Researcher: The target is an SRPBCC domain-containing protein from Ornithinimicrobiaceae, and the binder is a nanobody.

Target: MPVAAPPGGPIVTTNHTPVDDFTELVVHQQVAAPIADVWAAWTTVEGLVRWWWPHWPDTIYEMEAISGGRWSARSEEGQTGVEGEVVSVDEPHVLELTWRWDSEDSEDAVRVELAEIDGGTSVTVRHRTPSSGQDDYRQGWEFVLGNLQAALEAEAGAEAAT

Starting design: EVQLAESGGGLVEPGGSLRLSCAASGRTIGILRMGWGRQAPGKQRELVATIYVSGGTEYVDSVKGRFTISRDNAKNTVYLQMNSLKPEDTAVYYCNAVLLGPRMTVKESWGQGTQVTVSS

Co-folded model of the target and the binder:
Amino acid sequence: MPVAAPPGGPIVTTNHTPVDDFTELVVHQQVAAPIADVWAAWTTVEGLVRWWWPHWPDTIYEMEAISGGRWSARSEEGQTGVEGEVVSVDEPHVLELTWRWDSEDSEDAVRVELAEIDGGTSVTVRHRTPSSGQDDYRQGWEFVLGNLQAALEAEAGAEAAT
Amino acid sequence: EVQLAESGGGLVEPGGSLRLSCAASGRTIGILRMGWGRQAPGKQRELVATIYVSGGTEYVDSVKGRFTISRDNAKNTVYLQMNSLKPEDTAVYYCNAVLLGPRMTVKESWGQGTQVTVSS
Repeated sequence: MPVAAPPGGPIVTTNHTPVDDFTELVVHQQVAAPIADVWAAWTTVEGLVRWWWPHWPDTIYEMEAISGGRWSARSEEGQTGVEGEVVSVDEPHVLELTWRWDSEDSEDAVRVELAEIDGGTSVTVRHRTPSSGQDDYRQGWEFVLGNLQAALEAEAGAEAAT
Repeated sequence: EVQLAESGGGLVEPGGSLRLSCAASGRTIGILRMGWGRQAPGKQRELVATIYVSGGTEYVDSVKGRFTISRDNAKNTVYLQMNSLKPEDTAVYYCNAVLLGPRMTVKESWGQGTQVTVSS
């Protein structure tokens, strides 16, 4: 005799372990370059190609820096890709993106904040993620923002030499 | 997967110079952020010089103007030229390599170190 499913009894949940808890990582970088140059580095394909993943030169970038636009970076050599939507743009101060790795269903939120400072631009990245990989994100952001700083400061030196 | 082998350490008098070398294998250094760290007795290791993939360099204040990091991609080798050495530069010097991997993972490698001693 097959066991019939019980009638609609209550679903017992004690307390949800928050499966969609978010953690926010904040990373800061100062760049000795004008805010307009830093903004262009974030908001154009020509900018991104010079600093985001220069170690994978096959990377294909998309960046429509308008609300509702798409952004992505994808490398076959690196076997990795990330994509999302541009949520909002407040040039030259704020770029907000969604962020999803090809291999994952979770969607992160990234906010880039630029401010003029004495001698350059302050870059702040706020990365909200439901995942537990915060240490990797901090080190990864430090890696790419170091590339950003080096690329833009080399450009400033080259312009001065012309 | 990156192996790093330092050489060039030794004993030198204050005011002297040394050139450290770091031979890399397993990966080309053109895709790595390379650097030099040092660890003095009883102290934590500190990164003192960095060369980025783009070729830009960065130094801590205590070595600016005295130390120069450089690389030769054809030889897959990174160098640290240390001039005007002081007793406080005495440390084990380690080559450092950082690779950004998929999904913002970072793999950091350190060599076994080479001793630099600045003493009369």

Numbering runs sequentially along each chain, without an antibody scheme. How does the design sit?

Modeller: All structures and binding effects here are computed, not measured. The binder's CDR3 puts M104 among target tryptophans, L100 against target H55 and F143, and R103 in a salt bridge with target E104. CDR1's R33 also meets target F143, while CDR2's Y52 lies along a target helix at G146 and A150.

Researcher: What do L99R and L100I do in CDR3?

Modeller: The candidate ranks lower than its parent, the best design so far. R99 leans more on target H55, and I100 keeps leucine's contacts while adding target G140. Binder R33 even gains hydrogen bonds, so the contacts don't explain the loss.

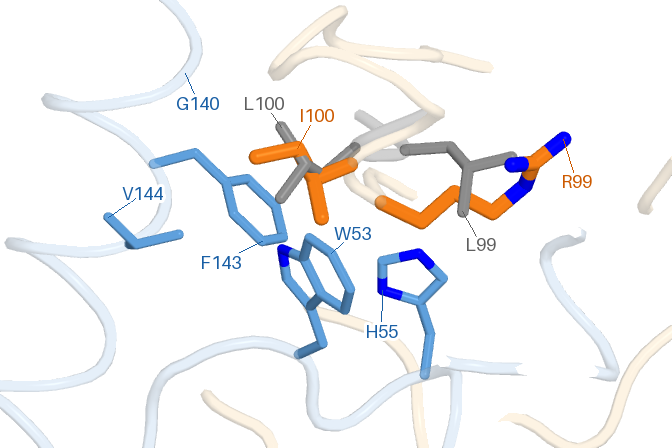
L99R and L100I near target H55, G140 and F143, with old side chains gray, new ones orange and target residues blue. The close-ups each come from a single predicted structure, whose polar contacts are dashed; the description keeps to bonds found in a majority of the models.

Researcher: And S54N in CDR2?

Modeller: A predicted gain, and the new parent. Serine only grazes target A150 and A151, whereas asparagine's longer amide hydrogen-bonds to the backbone of target N147. Binder V53 also reaches target F143. Both may help seat the loop.

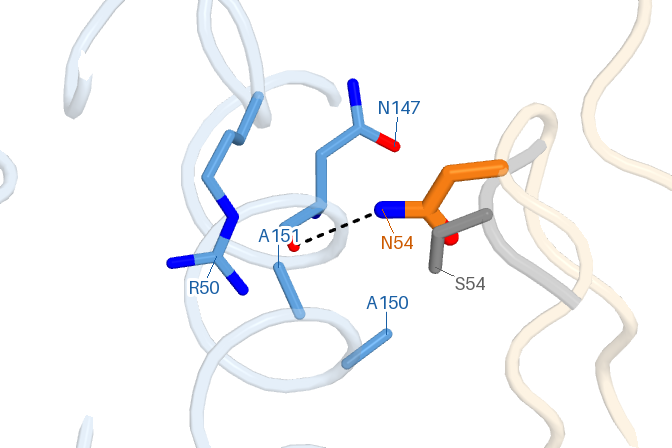
S54N beside target N147, A150 and A151.

Researcher: What about M104F with T105H in CDR3?

Modeller: This ranks higher, and both carry forward. F104 keeps this parent's contacts with target W99, W101, Y137, G140 and W141, adding W52 and V144. A rigid ring plausibly fills that aromatic pocket better than methionine. H105, like threonine, just brushes target D136. Binder R33 and L47 also reach the target's N-terminal stretch, and neither change can claim sole credit.

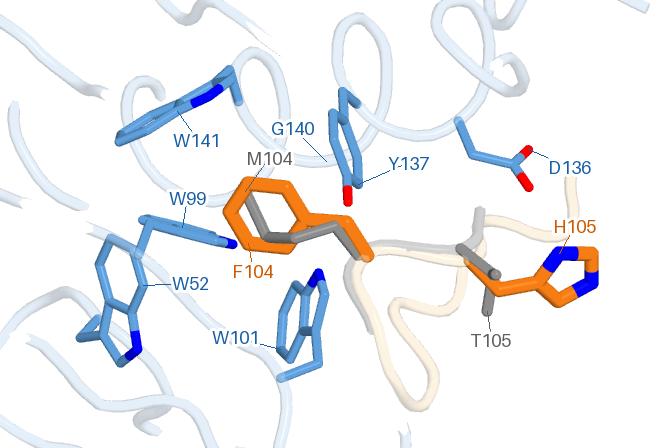
M104F and T105H with target W52, W99, W101, D136 and W141.

Researcher: Suppose L100I comes with H105Y?

Modeller: It ranks far lower. L100 hydrogen-bonds through its backbone to target H55, and H105 skims target D136, but the candidate has no reliable placement to compare, so the cause stays open.

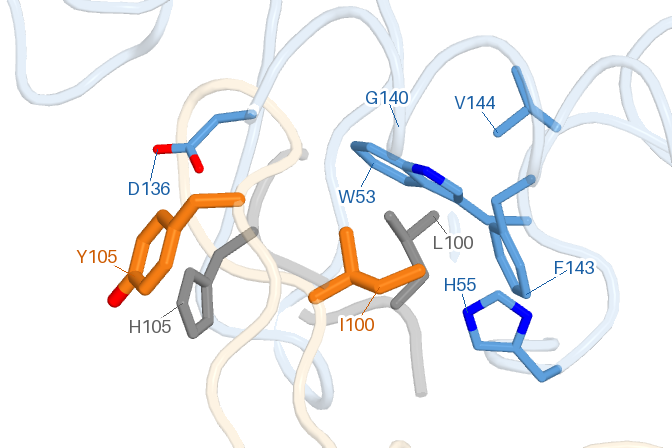
L100I and H105Y near target H55, D136 and F143.

Researcher: And L100V by itself?

Modeller: A large predicted loss. Valine keeps the backbone hydrogen bond and touches target F143, but no longer nestles against target H55. Binder R103 also loses its backbone hydrogen bond to target T80. The shorter side chain probably supports the loop less well.

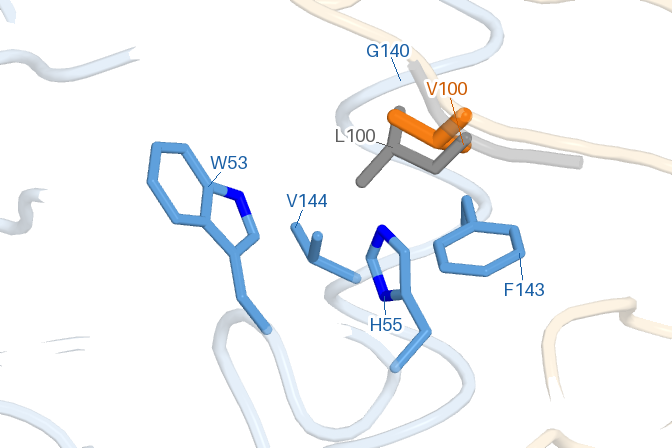
L100V between target H55 and F143.

Researcher: How do E58K in CDR2 and P102R in CDR3 fare?

Modeller: They rank about level, so the parent stays. K58 removes a like-charge pairing with target E153 but trades a hydrogen bond to target Q149 for simple contact. R102 adds target Q79 to proline's contact with T80, while binder contacts with target A4 and P6 disappear. The effects may cancel.

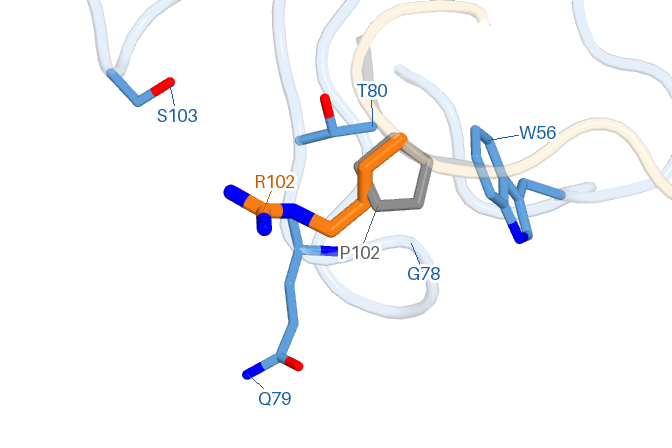
P102R near target Q79 and T80.

Researcher: What does L100F do?

Modeller: The candidate ranks much lower. The ring adds target W53, W56, G140 and V144 to leucine's neighbours, yet the backbone hydrogen bond to target H55 is gone. Its bulk may push the backbone out of position.

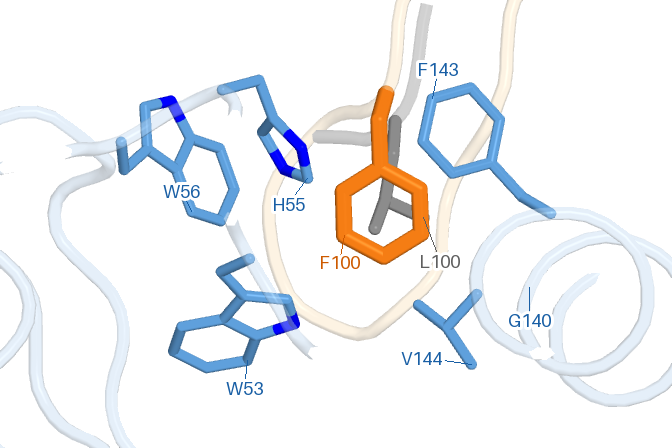
L100F among target W53, H55, W56 and F143.

Researcher: Take E58T with V98K in CDR3.

Modeller: That brings a predicted gain, and both join the parent. T58 has no lasting target contact, giving up the bond to Q149 along with the likely repulsion from E153. K98 leaves target V3 but stays against F143, presumably through its hydrocarbon stem. Binder R33 swaps target A4 and P6 for hydrogen bonds to N147 and the F143 backbone. That rearrangement may matter, though the two changes can't be separated.

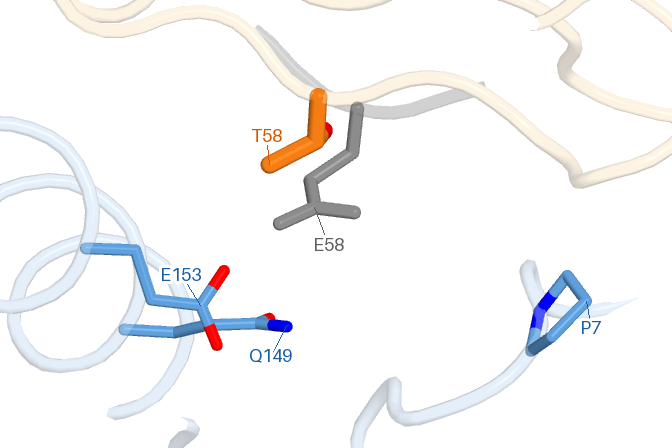
E58T near target Q149 and E153.

Researcher: What happens with F104Y?

Modeller: A steep predicted loss. Phenylalanine sits among the target's tryptophans, whereas the tyrosine candidate finds no dependable pose. Burying a hydroxyl without a partner could be costly, but that is inference.

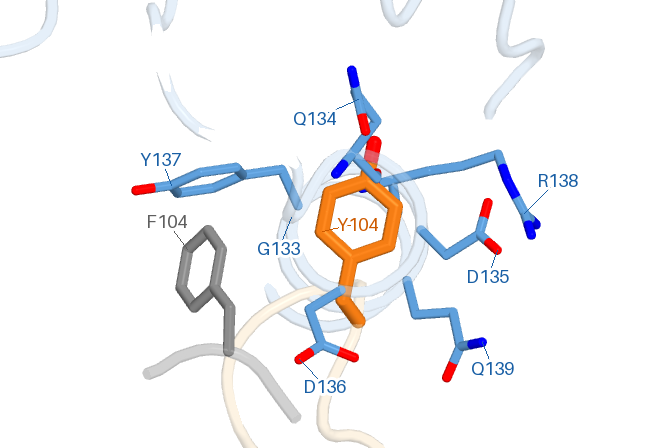
F104Y laid onto the parent's pose, near target D136, Y137 and Q139.

Researcher: And L100I together with P102S?

Modeller: The pair ranks lower. I100 again retains leucine's contacts and adds target G140. S102 still touches target T80 but loses proline's contact with target W56. Losing the ring may loosen the loop, although isoleucine, branched next to the backbone, could also be responsible.

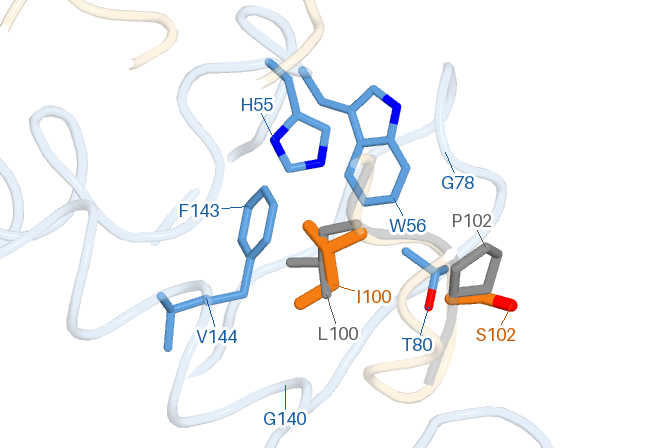
L100I and P102S with target H55, W56, T80 and F143.

Researcher: How about L100R and R103Y?

Modeller: These rank far below the parent, with no trustworthy pose. The changes put a charge where leucine meets target H55 and F143, and remove the arginine that lies against target W101 and pairs with E104. Either could hurt.

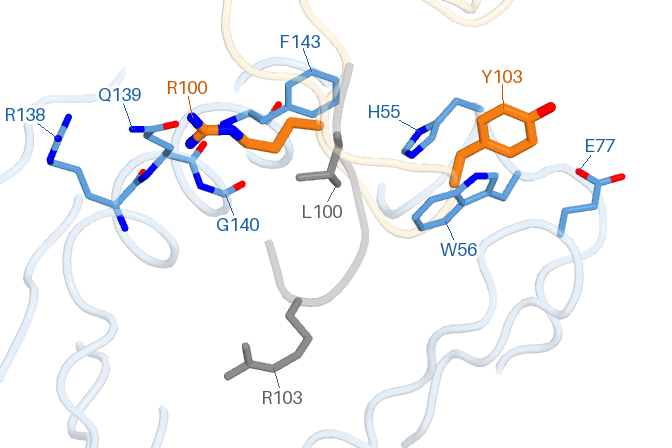
L100R and R103Y laid onto the parent's pose, near target H55, E77 and F143.

Researcher: What of G56I in CDR2 with K107E in CDR3?

Modeller: The candidate ranks higher and becomes the parent. Glycine makes no sustained contact, while isoleucine covers target A150, A151 and A154, a helical patch of small, nonpolar side chains. Binder Y52 loses target G146. Position 107 stays clear of the target either way, so I56 is the likelier contributor, though a charge effect is possible.

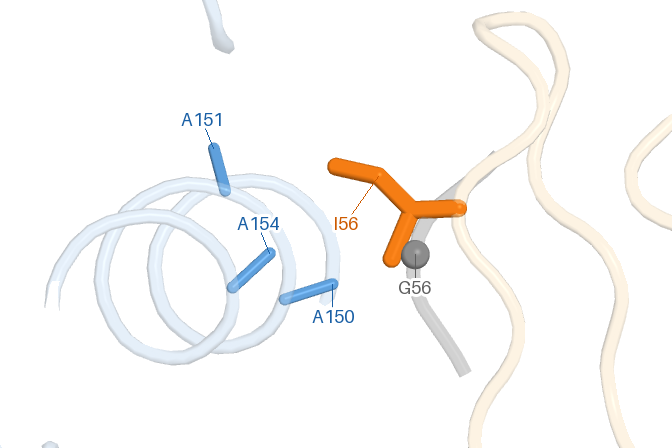
G56I beside target A150, A151 and A154.

Researcher: What does F104S give?

Modeller: A large predicted loss. Of the target residues lining the pocket, serine touches only Y137, and the binder shifts. A small polar side chain apparently cannot anchor it there.

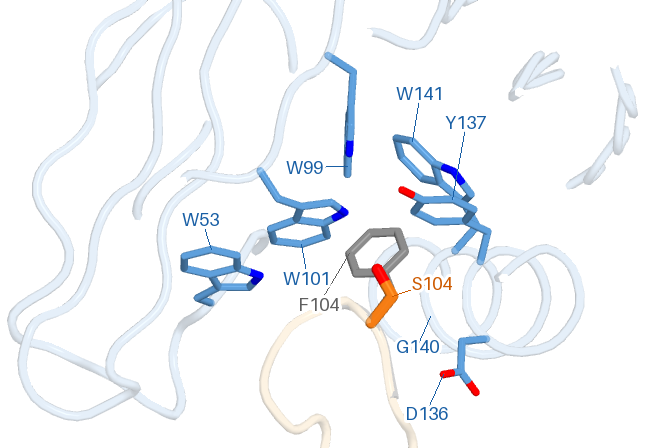
F104S with target W99, W101, Y137 and W141.

Researcher: And F104W?

Modeller: It ranks lower. Tryptophan keeps most of phenylalanine's neighbours but loses target Y137, and binder P102 leaves target T80. The larger ring seems to fit at some cost to the surrounding loop.

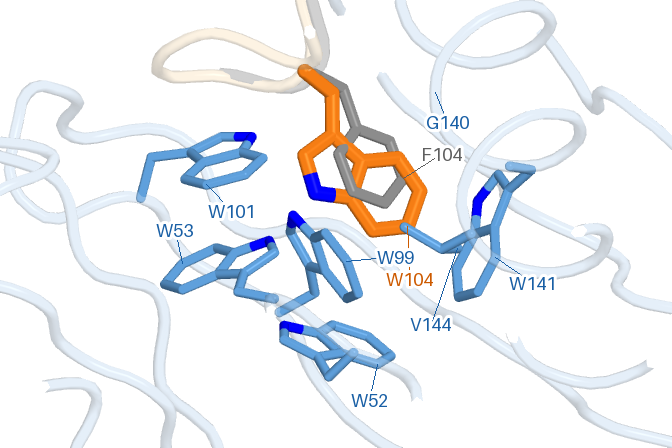
F104W among target W52, W99, W101 and W141.

Researcher: What about R33Y in CDR1?

Modeller: That ranks much lower. Arginine rests on target F143 and hydrogen-bonds to its backbone and to target N147; tyrosine holds no consistent contact. The pose moves, and binder Y52 and I56 both lose target A150, suggesting that arginine helps position CDR2 as well.

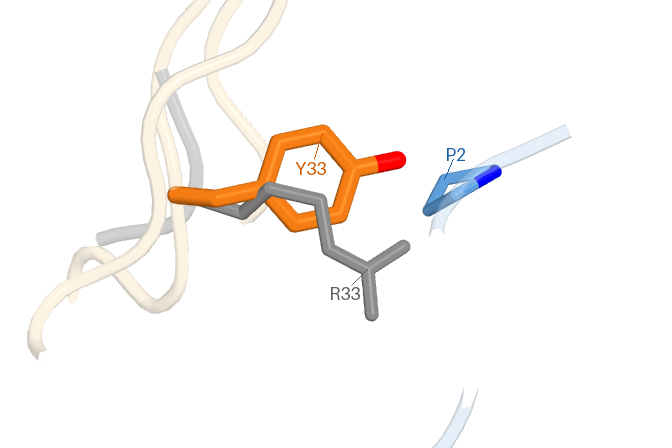
R33Y near target P2, with the old binder laid onto the new pose.

Researcher: And I31L in CDR1 with I56M?

Modeller: A predicted loss. L31 meets target H55 more fully than isoleucine, but binder V53 lets go of it. M56 keeps target A150 and exchanges A151 and A154 for E153. Poorer coverage of the alanines may outweigh new contacts from binder Y52 and N54, though I31L could share the blame.

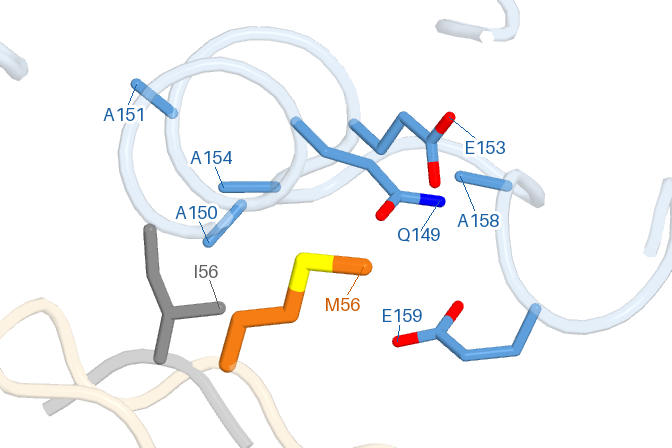
I56M near target A150, A151, E153 and A154.

Researcher: Which design comes out best overall?

Modeller: The one carrying S54N, G56I, E58T, V98K, M104F, T105H and K107E. It ranks far above the start, with a confidently predicted interface in which H105 now hydrogen-bonds to target D136.

Final design: EVQLAESGGGLVEPGGSLRLSCAASGRTIGILRMGWGRQAPGKQRELVATIYVNGITTYVDSVKGRFTISRDNAKNTVYLQMNSLKPEDTAVYYCNAKLLGPRFHVEESWGQGTQVTVSS

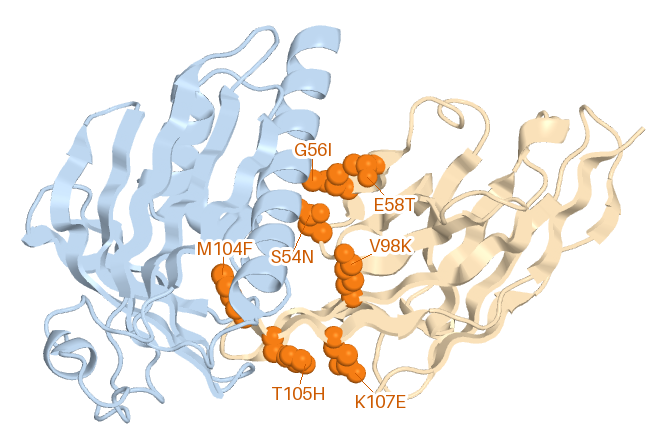
The final complex, target pale blue and binder pale orange, with side chains that differ from the start as orange spheres.

Researcher: So what does this target want from a binder?

Modeller: The predictions favor phenylalanine at binder 104 in the tryptophan-lined pocket, leucine at 100 against target H55 and F143, and arginine at 33 bonding to the target helix. Asparagine at 54 helps too. With less certainty, because their changes come in pairs, they favor isoleucine at 56 over the target's alanines, proline at 102, arginine at 103 beside target E104, and T58 with K98.

They disfavor serine, tyrosine and, less strongly, tryptophan at 104, shrinking or enlarging L100, and tyrosine at 33. Extra contacts alone don't ensure a predicted gain, especially when an existing hydrogen bond is lost.